A protein surface made largely of alanine, threonine, glycine, methionine and their greasier neighbors poses an awkward chemical problem. Small side chains offer little to grip, and nonpolar ones give little sense of direction, so a binder has to find some way of settling into one orientation. Here the surface belongs to a response regulator transcription factor from Planktotalea frisia, and the binder is a nanobody of 119 residues.

The target sequence, which may be a single domain of the protein: MSELVGPLQTAKTDQDVFAFAKPELSARETEVLSLLATGMQTGRIAEKTGLAEITVSKHFRTARQKLRAATREQALIIAMQHGLLKF

The starting nanobody: EVQLVESGGGVVQPGGSLRLSCAASGSVGSIQLMAWYRQAPGKQRELVALITRKGTTESADSVKGRFTISRVNAKDTVYLQMNSLRPEDTALYYCYMLSLRGNNLNMYWGQGTLVTVSS

The predicted pose of the binder on its target:
């Protein structure tokens, strides 16, 4: 059942919750997207997480695939809209 | 277009204090996160402190206890209070804001304000 049901739910908003399609990100995917949201570059994310840069990029790619996002920026938007990031 | 304008940088002696401020020159939308970064000559830009929409703050270990980030929600303004300044804090300090405007995410950066700590 959707999060909010009522007369105003006929229009799409950023607040809409898509319970059936709500993606679940891994802990690493959540971590690297949250760090990207702070403005951190991939190399610094790798240092902070202790991962190789290629591994960080793989987490970005799998997160984008789960969110059906064409770009990292789209992935951030979708993740924030679904409340998937730690902040 | 939106511009972030930093101010409050300058030359200060070790042990001194400065307060940096950053304001947006237009509507930035719904701010999700604000941060300060710094870059010393020849070094990579590093996160100094961040503050979330909910008011949660985080700081780099090198500045914990000395620097405090804060915000003024009504003015889309973020501050960095820098106390007990050290020569290694010398850097160009950049403001960062992440905002959501409808279905658009915007990452705004300022041009930086210089902080020099020297005797």
């Amino acid at each position: 059942m959707s999060e909010l049901v009522g007369p105003l739910q006929t229009a799409k908003t950023d607040q809409d919750v898509f319970a059936f399609a709500k993606p679940e990100l891994s802990a690493r995917e959540t971590e690297v997207l949250s760090l990207l949201a702070t403005g951190m570059q991939t190399g610094r994310i790798a240092e902070k997480t202790g991962l190789a840069e290629i591994t960080v990029s793989k987490h970005f790619r799998t997160a984008r695939q789960k969110l059906r996002a064409a770009t990292r920026e789209q992935a951030l938007i979708i993740a924030m809209q679904h409340g998937l990031l730690k902040f | 277009e939106v511009q972030l304008v930093e101010s409050g940088g300058g030359v200060v002696q070790p042990g001194g204090s400065l307060r940096l401020s950053c304001a947006a020159s237009g509507s930035v939308g719904s701010i999700q996160l604000m941060a300060w970064y710094r870059q010393a000559p020849g070094k990579q830009r590093e996160l100094v402190a961040l503050i979330t929409r909910k008011g949660t703050t985080e700081s780099a270990d090198s500045v914990k206890g000395r620097f405090t980030i804060s915000r003024v929600n009504a003015k889309d303004t973020v501050y960095l209070q820098m106390n007990s300044l050290r020569p290694e804090d010398t850097a160009l300090y950049y403001c960062y804001m992440l905002s959501l405007r409808g279905n658009n995410l915007n990452m705004y950066w300022g041009q930086g304000t210089l902080v020099t700590v020297s005797s």

All structures and binding outcomes here are computed estimates, and none has been tested by experiment. Residues are numbered sequentially along each chain, with no antibody numbering scheme.

In the starting model, the nanobody uses both its framework and its three binding loops, CDR1 to CDR3. Its Tyr37, Leu50, Tyr96 and Trp109 gather where a target helix ends in a loop, from Ala37 to Met40. Its Leu98, Leu100 and Leu105 reach a second helical patch, the target's Leu76, Ile77 and Met80, while its Leu33 and Thr52 meet the target's terminal Phe87. Each candidate is built from the best design so far, the working design, and compared with it.

In models of the complex, the Y96P variant binds less favorably than the working design. Tyr96, at the base of CDR3, hydrogen bonds to the backbone of the target's Ala37 and lies against Ala37, Thr38 and Gly39. Proline has neither the reach nor the hydroxyl for this and also constrains the backbone, which may be why the candidate finds no dependable binding position.

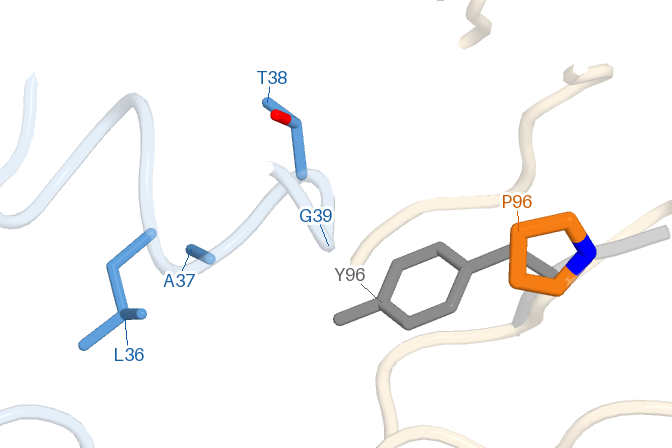
Y96P overlaid on the earlier pose near target Leu36 to Gly39, with the old side chain gray, the new one orange and target residues blue. The close-ups each come from a single predicted structure, whose polar contacts are dashed; the description keeps to bonds found in a majority of the models.

Put simply, Y96F with L98Y is predicted to make the binder stick less tightly. Phenylalanine keeps the ring at position 96 but drops the hydrogen-bonding hydroxyl. Nearby in CDR3, tyrosine adds bulk where Leu98 rests against the target's Ala37 and Met80. Either could be responsible, and the modeled complex is too uncertain to separate them.

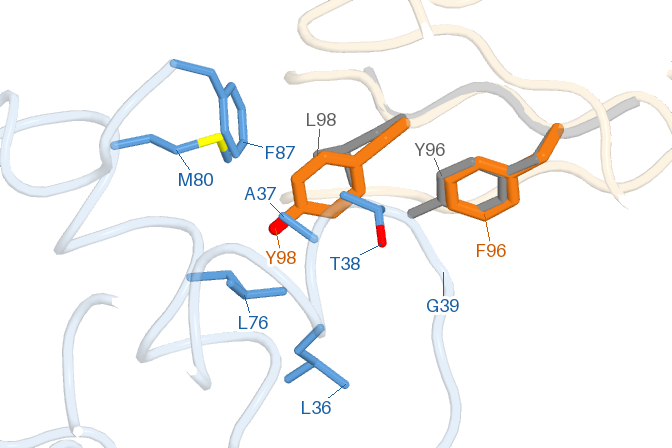
Y96F and L98Y overlaid on the earlier pose, near target Ala37, Thr38, Gly39 and Met80.

Should K54F and E58K be made, recognition of the target is expected to deteriorate. Neither of the original CDR2 residues keeps a steady contact with the target. The pair trades one charge for an aromatic ring and reverses another, but no reliable pose emerges, and the contacts do not explain the loss.

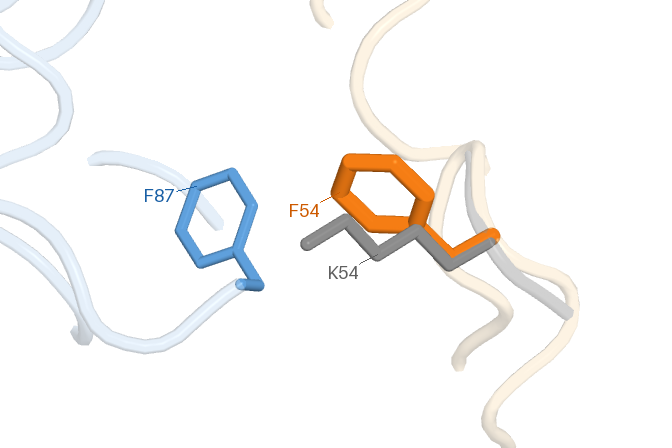
K54F overlaid on the earlier pose, with target Phe87.

In this model, L98V appears to leave the binder worse at binding the target. Valine is still hydrophobic, but it is a carbon shorter and branches closer to the backbone. The candidate cannot be placed with confidence, which suggests that leucine's reach matters for spanning the target's Ala37 and Met80.

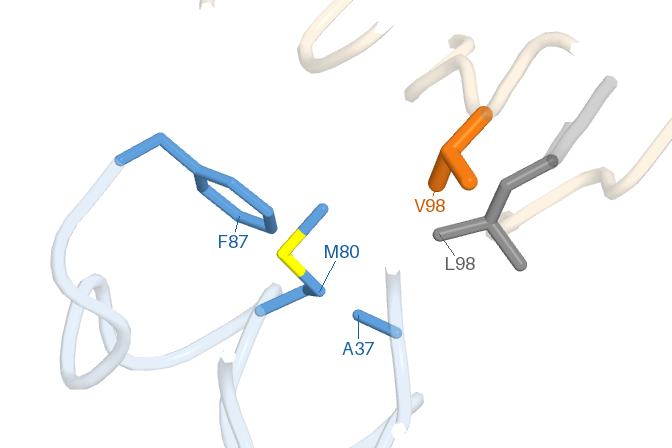
L98V with target Ala37, Met80 and Phe87.

The variant carrying Y96L and L98K is a weaker predicted binder than the working design. Leucine cannot reproduce the tyrosine's hydrogen bond, and lysine brings a charge to the nonpolar spot beside the target's Ala37 and Met80. Both are plausible costs, though there is no trustworthy pose in which to check them.

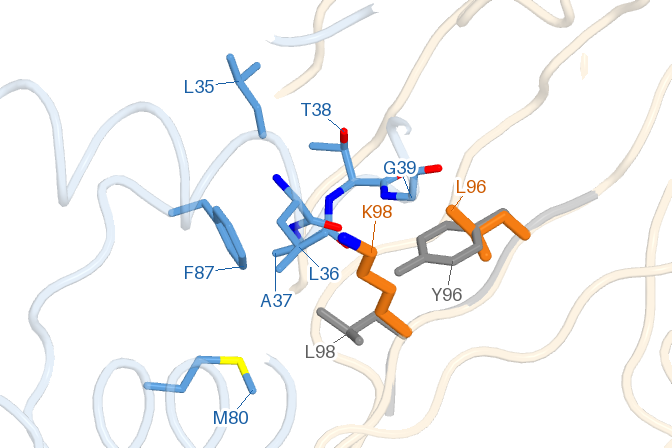
Y96L and L98K overlaid on the earlier pose, near target Ala37, Thr38, Met80 and Phe87.

When the complex is modeled, the candidate with L50F and Y96E binds less favorably than the working design. Leu50 in CDR2 normally leans on the target's Thr38, where phenylalanine may be too bulky. Glutamate at 96 removes the ring and, when charged, cannot donate a hydrogen bond to a backbone carbonyl. The binding position is again unresolved, and the starting sequence remains the working design.

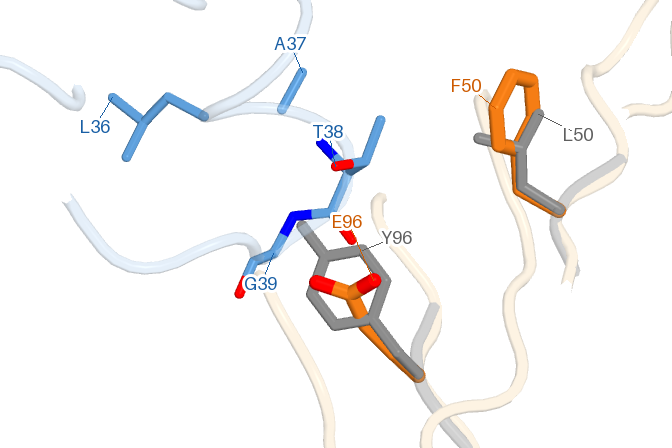
L50F and Y96E overlaid on the earlier pose, near target Leu36 to Gly39.

In plain terms, N106G is predicted to make the binder stick far more tightly. This CDR3 position has no lasting contact with the target before or after. Elsewhere, the binder's Leu100 gains contact with the target's Met80, while its Gln32 loses its packing there and its Gln44 loses a hydrogen bond to the target's Arg44. Those changes hardly account for so large a gain. Glycine permits backbone angles that other residues find costly, so it may let the loop settle more comfortably. N106G joins the working design.

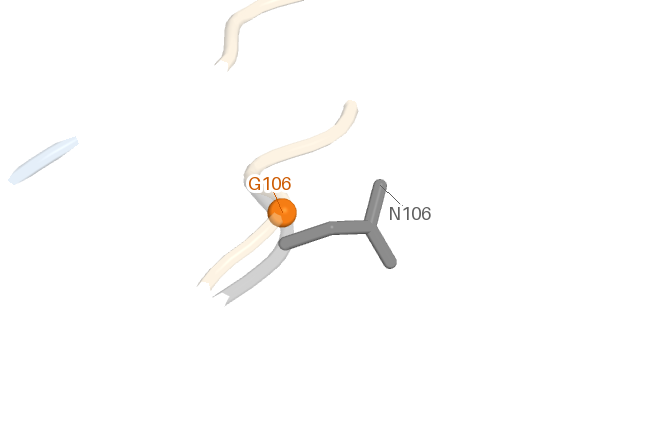
N106G, with no target residue close enough to be drawn.

Should L100I and N103M be made, predicted recognition will continue about unaltered. In CDR3, Ile100 keeps the target's Met80 but gives up Ile77. Met103 only grazes the target's Ile77 and Gln81, where asparagine hydrogen bonds to Gln81, and the binder's Leu98 loses a contact with the target's Phe87. That hydrogen bond seems dispensable in this pairing, but neither substitution is carried forward from this candidate.

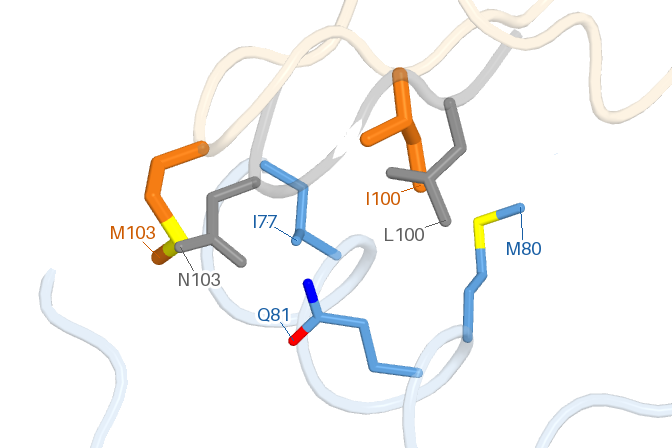
L100I and N103M with target Ile77, Met80 and Gln81.

As modeled, Y96W with N103F appears to leave the binder far worse at binding. The substitutions replace the side chains that hydrogen bond to the target's Ala37 backbone and to its Gln81, and no convincing pose remains. Since the previous candidate tolerates losing the Gln81 bond, suspicion falls on the bulky tryptophan, although phenylalanine could contribute.

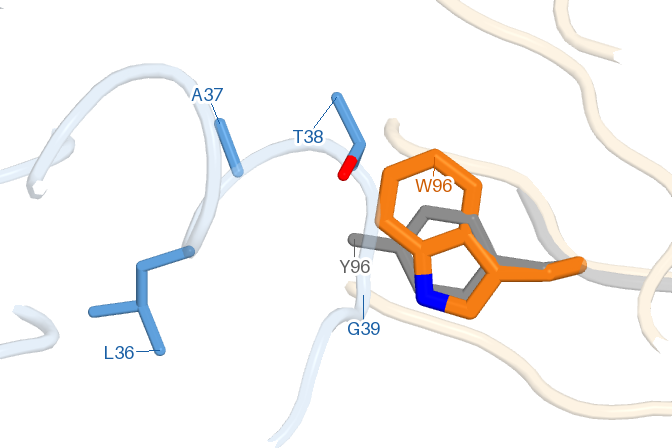
Y96W overlaid on the earlier pose, near target Leu36 to Gly39.

The Q32R and L50V variant is computed to be a weaker binder than the working design. In CDR1, Arg32 lies against the target's Met80, which glutamine only brushes, but the shorter Val50 loses steady contact with the target's Thr38. The nanobody shifts, parting its Tyr37 from the target's Gly39 and its Leu98 from the target's Phe87. The new packing apparently fails to repay these losses.

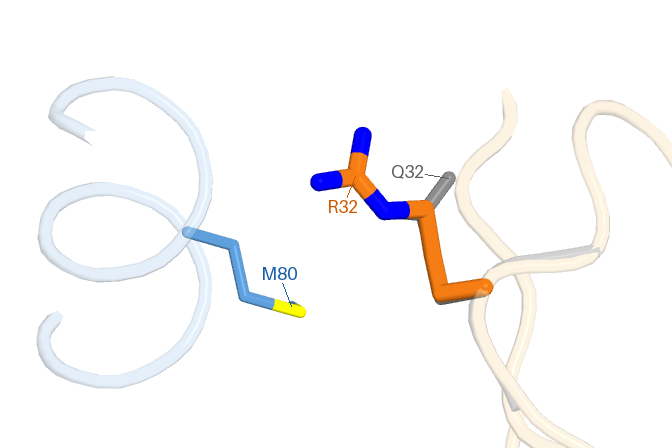
Q32R with target Met80, the old binder overlaid on the new pose.

In the predicted complex, the candidate with L50N and L105T binds far less favorably than the working design. Leu105 in CDR3 by now covers the target's Glu73, Leu76 and Ile77, whereas threonine keeps only Glu73. Asn50 leaves the target's Thr38 and hydrogen bonds to its Gln81 and the backbone of Met80, with the nanobody in a different orientation. New hydrogen bonds can accompany a poorer interface, here probably because hydrophobic packing is lost.

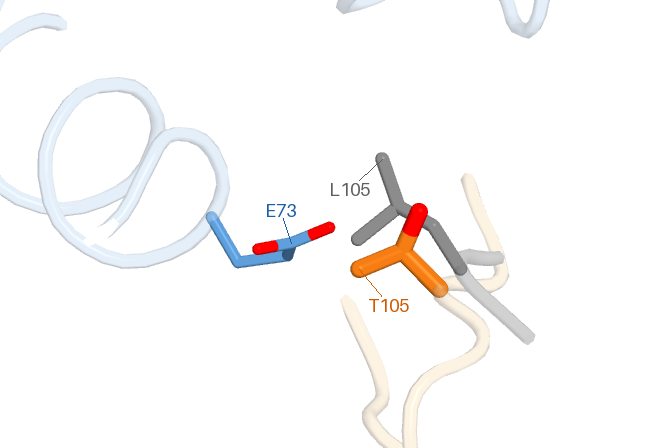
L105T with target Glu73, the old binder overlaid on the new pose.

Put simply, E58K with L100I is expected to make the binder stick more tightly. Lys58 in CDR2 just reaches the target's Phe87, and Ile100 holds the target's Ile77 while releasing Met80. The binder's Gln32 regains the target's Met80, and its Gln44 regains the bond to the target's Arg44. Against that, its Tyr37 loses contacts with the target's Gly39 and Met40 backbone, and its Leu98 leaves Phe87.

Lysine might suit the negative charge at the end of the modeled target chain, but neither substitution is tested alone, and each has appeared in an earlier pair that brought no gain. Both enter the working design.

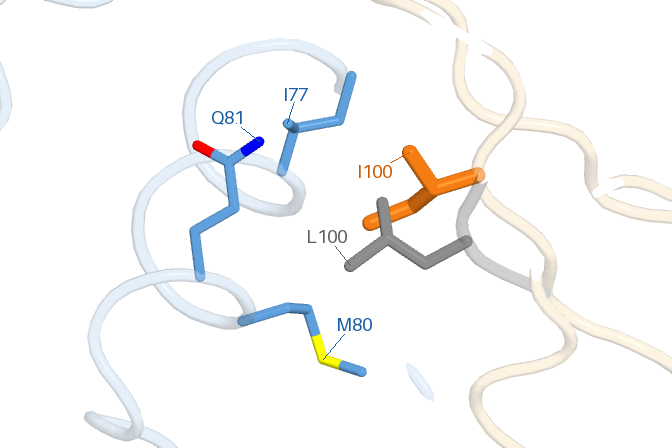
L100I with target Ile77, Met80 and Gln81.

Should Y96Q and L105Y be made, recognition is predicted to deteriorate sharply. Gln96 still hydrogen bonds to the target's Ala37 backbone but lacks the ring's packing across Ala37 to Gly39. Tyr105 bonds to the target's Gln74 and lies against Gln74 and Ile77, abandoning Glu73 and Leu76, and the nanobody binds in another orientation. Keeping the backbone hydrogen bond is evidently not enough in this pair.

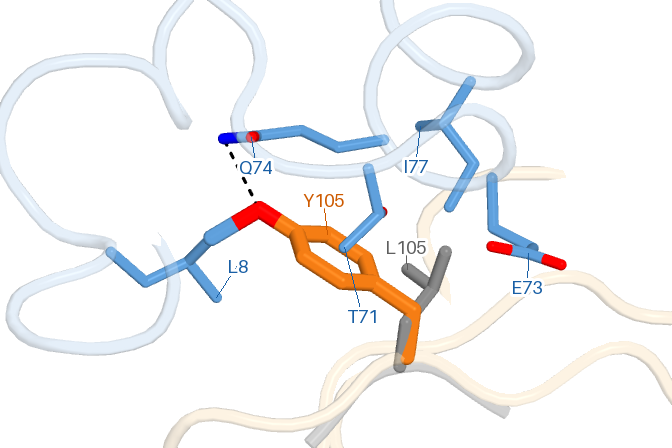
L105Y near target Glu73, Gln74 and Ile77, the old binder overlaid on the new pose.

In this model, I100N appears to leave the binder much worse at binding the target. Isoleucine's contact with the target's Ile77 gives way to an asparagine that touches and hydrogen bonds to the target's Glu73, in a rearranged complex. With leucine and isoleucine both accommodated here, this single substitution argues that position 100 needs a nonpolar side chain.

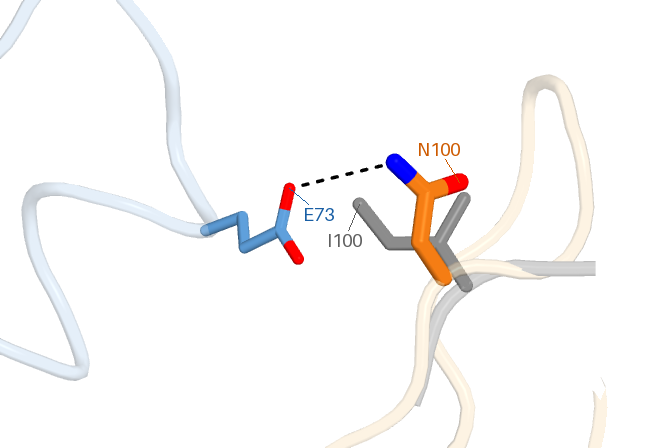
I100N with target Glu73, the old binder overlaid on the new pose.

The variant with L33I and N104I is a stronger predicted binder than the working design. In CDR1, Leu33 touches the target's Thr38 and Phe87, while Ile33 meets Ala37, Met80 and Phe87, so moving a branch point seems to fit it into a more hydrophobic cluster. Position 104 in CDR3 only skims the target's Ile77 with either side chain. The contacts point toward Ile33, but the two substitutions are not separated, and both are kept.

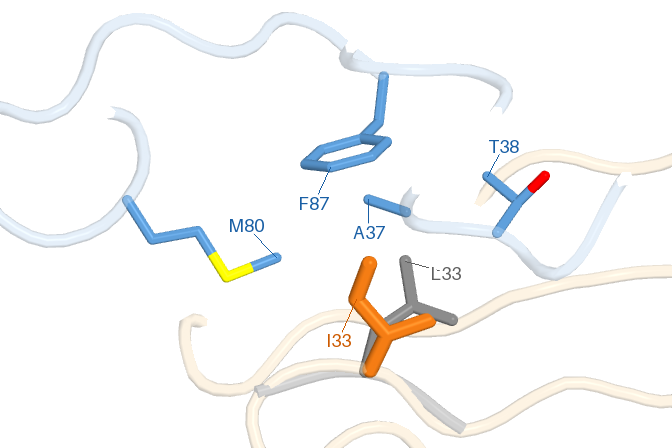
L33I with target Ala37, Thr38, Met80 and Phe87.

Modeled with the target, the candidate carrying I33E and Y96F binds far less favorably than the working design. Glutamate puts a charge where isoleucine meets that hydrophobic cluster, and phenylalanine again removes the hydroxyl that bonds to the target's Ala37. Either could be costly, and the model offers no settled pose.

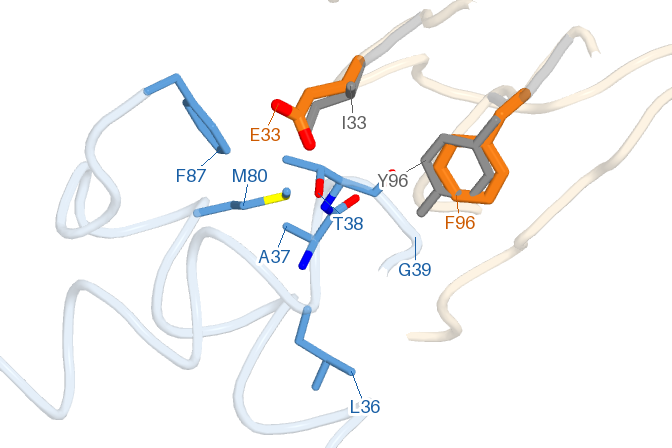
I33E and Y96F overlaid on the earlier pose, near target Ala37, Thr38, Met80 and Phe87.

In short, I33P with Y96K is predicted to make the binder stick far less tightly. Proline may distort CDR1 and weaken its packing against the target's Ala37, Met80 and Phe87, while a flexible, charged lysine is an unlikely stand-in for tyrosine's flat ring. With the placement uncertain, both explanations remain inferences.

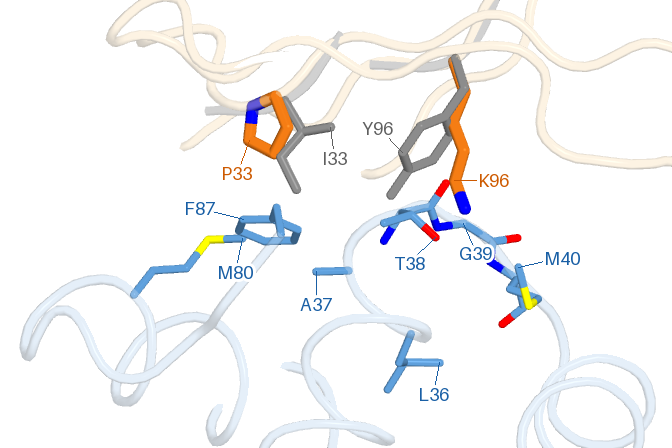
I33P and Y96K overlaid on the earlier pose, near target Ala37 to Met40, Met80 and Phe87.

The best design overall carries L33I, E58K, L100I, N104I and N106G. It is predicted to bind far better than the starting nanobody, and its interface is modeled with confidence.

Its sequence: EVQLVESGGGVVQPGGSLRLSCAASGSVGSIQIMAWYRQAPGKQRELVALITRKGTTKSADSVKGRFTISRVNAKDTVYLQMNSLRPEDTALYYCYMLSIRGNILGMYWGQGTLVTVSS

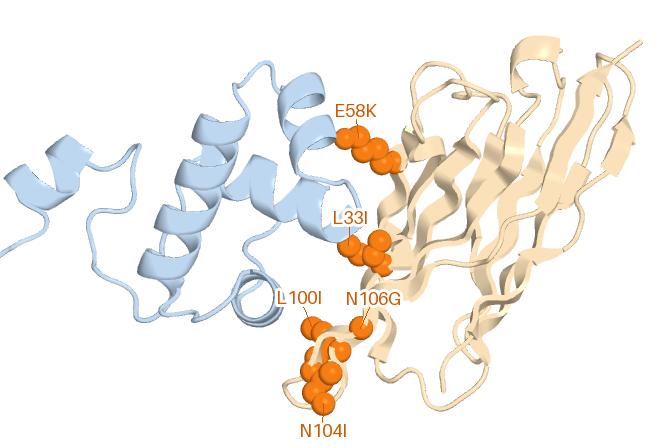
The whole final complex, with the target pale blue, the binder pale orange and side chains that differ from the start shown as orange spheres.

For this target, the predictions favor a binder that pairs hydrogen bonds to the backbone at a helix end with closely fitted hydrophobic packing. The binder's Tyr96 supplies both a hydroxyl for the target's Ala37 and a ring to cover Ala37 to Gly39. Every candidate that replaces it fares worse, though only proline is tested alone. Around it, the binder's Tyr37 hydrogen bonds to the target's Thr38, its Leu50 rests on the same residue, and its Trp109 covers the target's Gly39.

Across the rest of the site, the models prefer branched aliphatic side chains: Ile33 and Leu98 against the target's Ala37 and Met80, isoleucine or leucine at 100 against its Ile77 and Met80, and Leu105 along its Glu73, Leu76 and Ile77. They also favor glycine at binder position 106, which helps without a steady contact of its own. What they discourage is shortening the interface leucines, putting polar or charged groups at these hydrophobic positions, and giving up packing in exchange for a new hydrogen bond.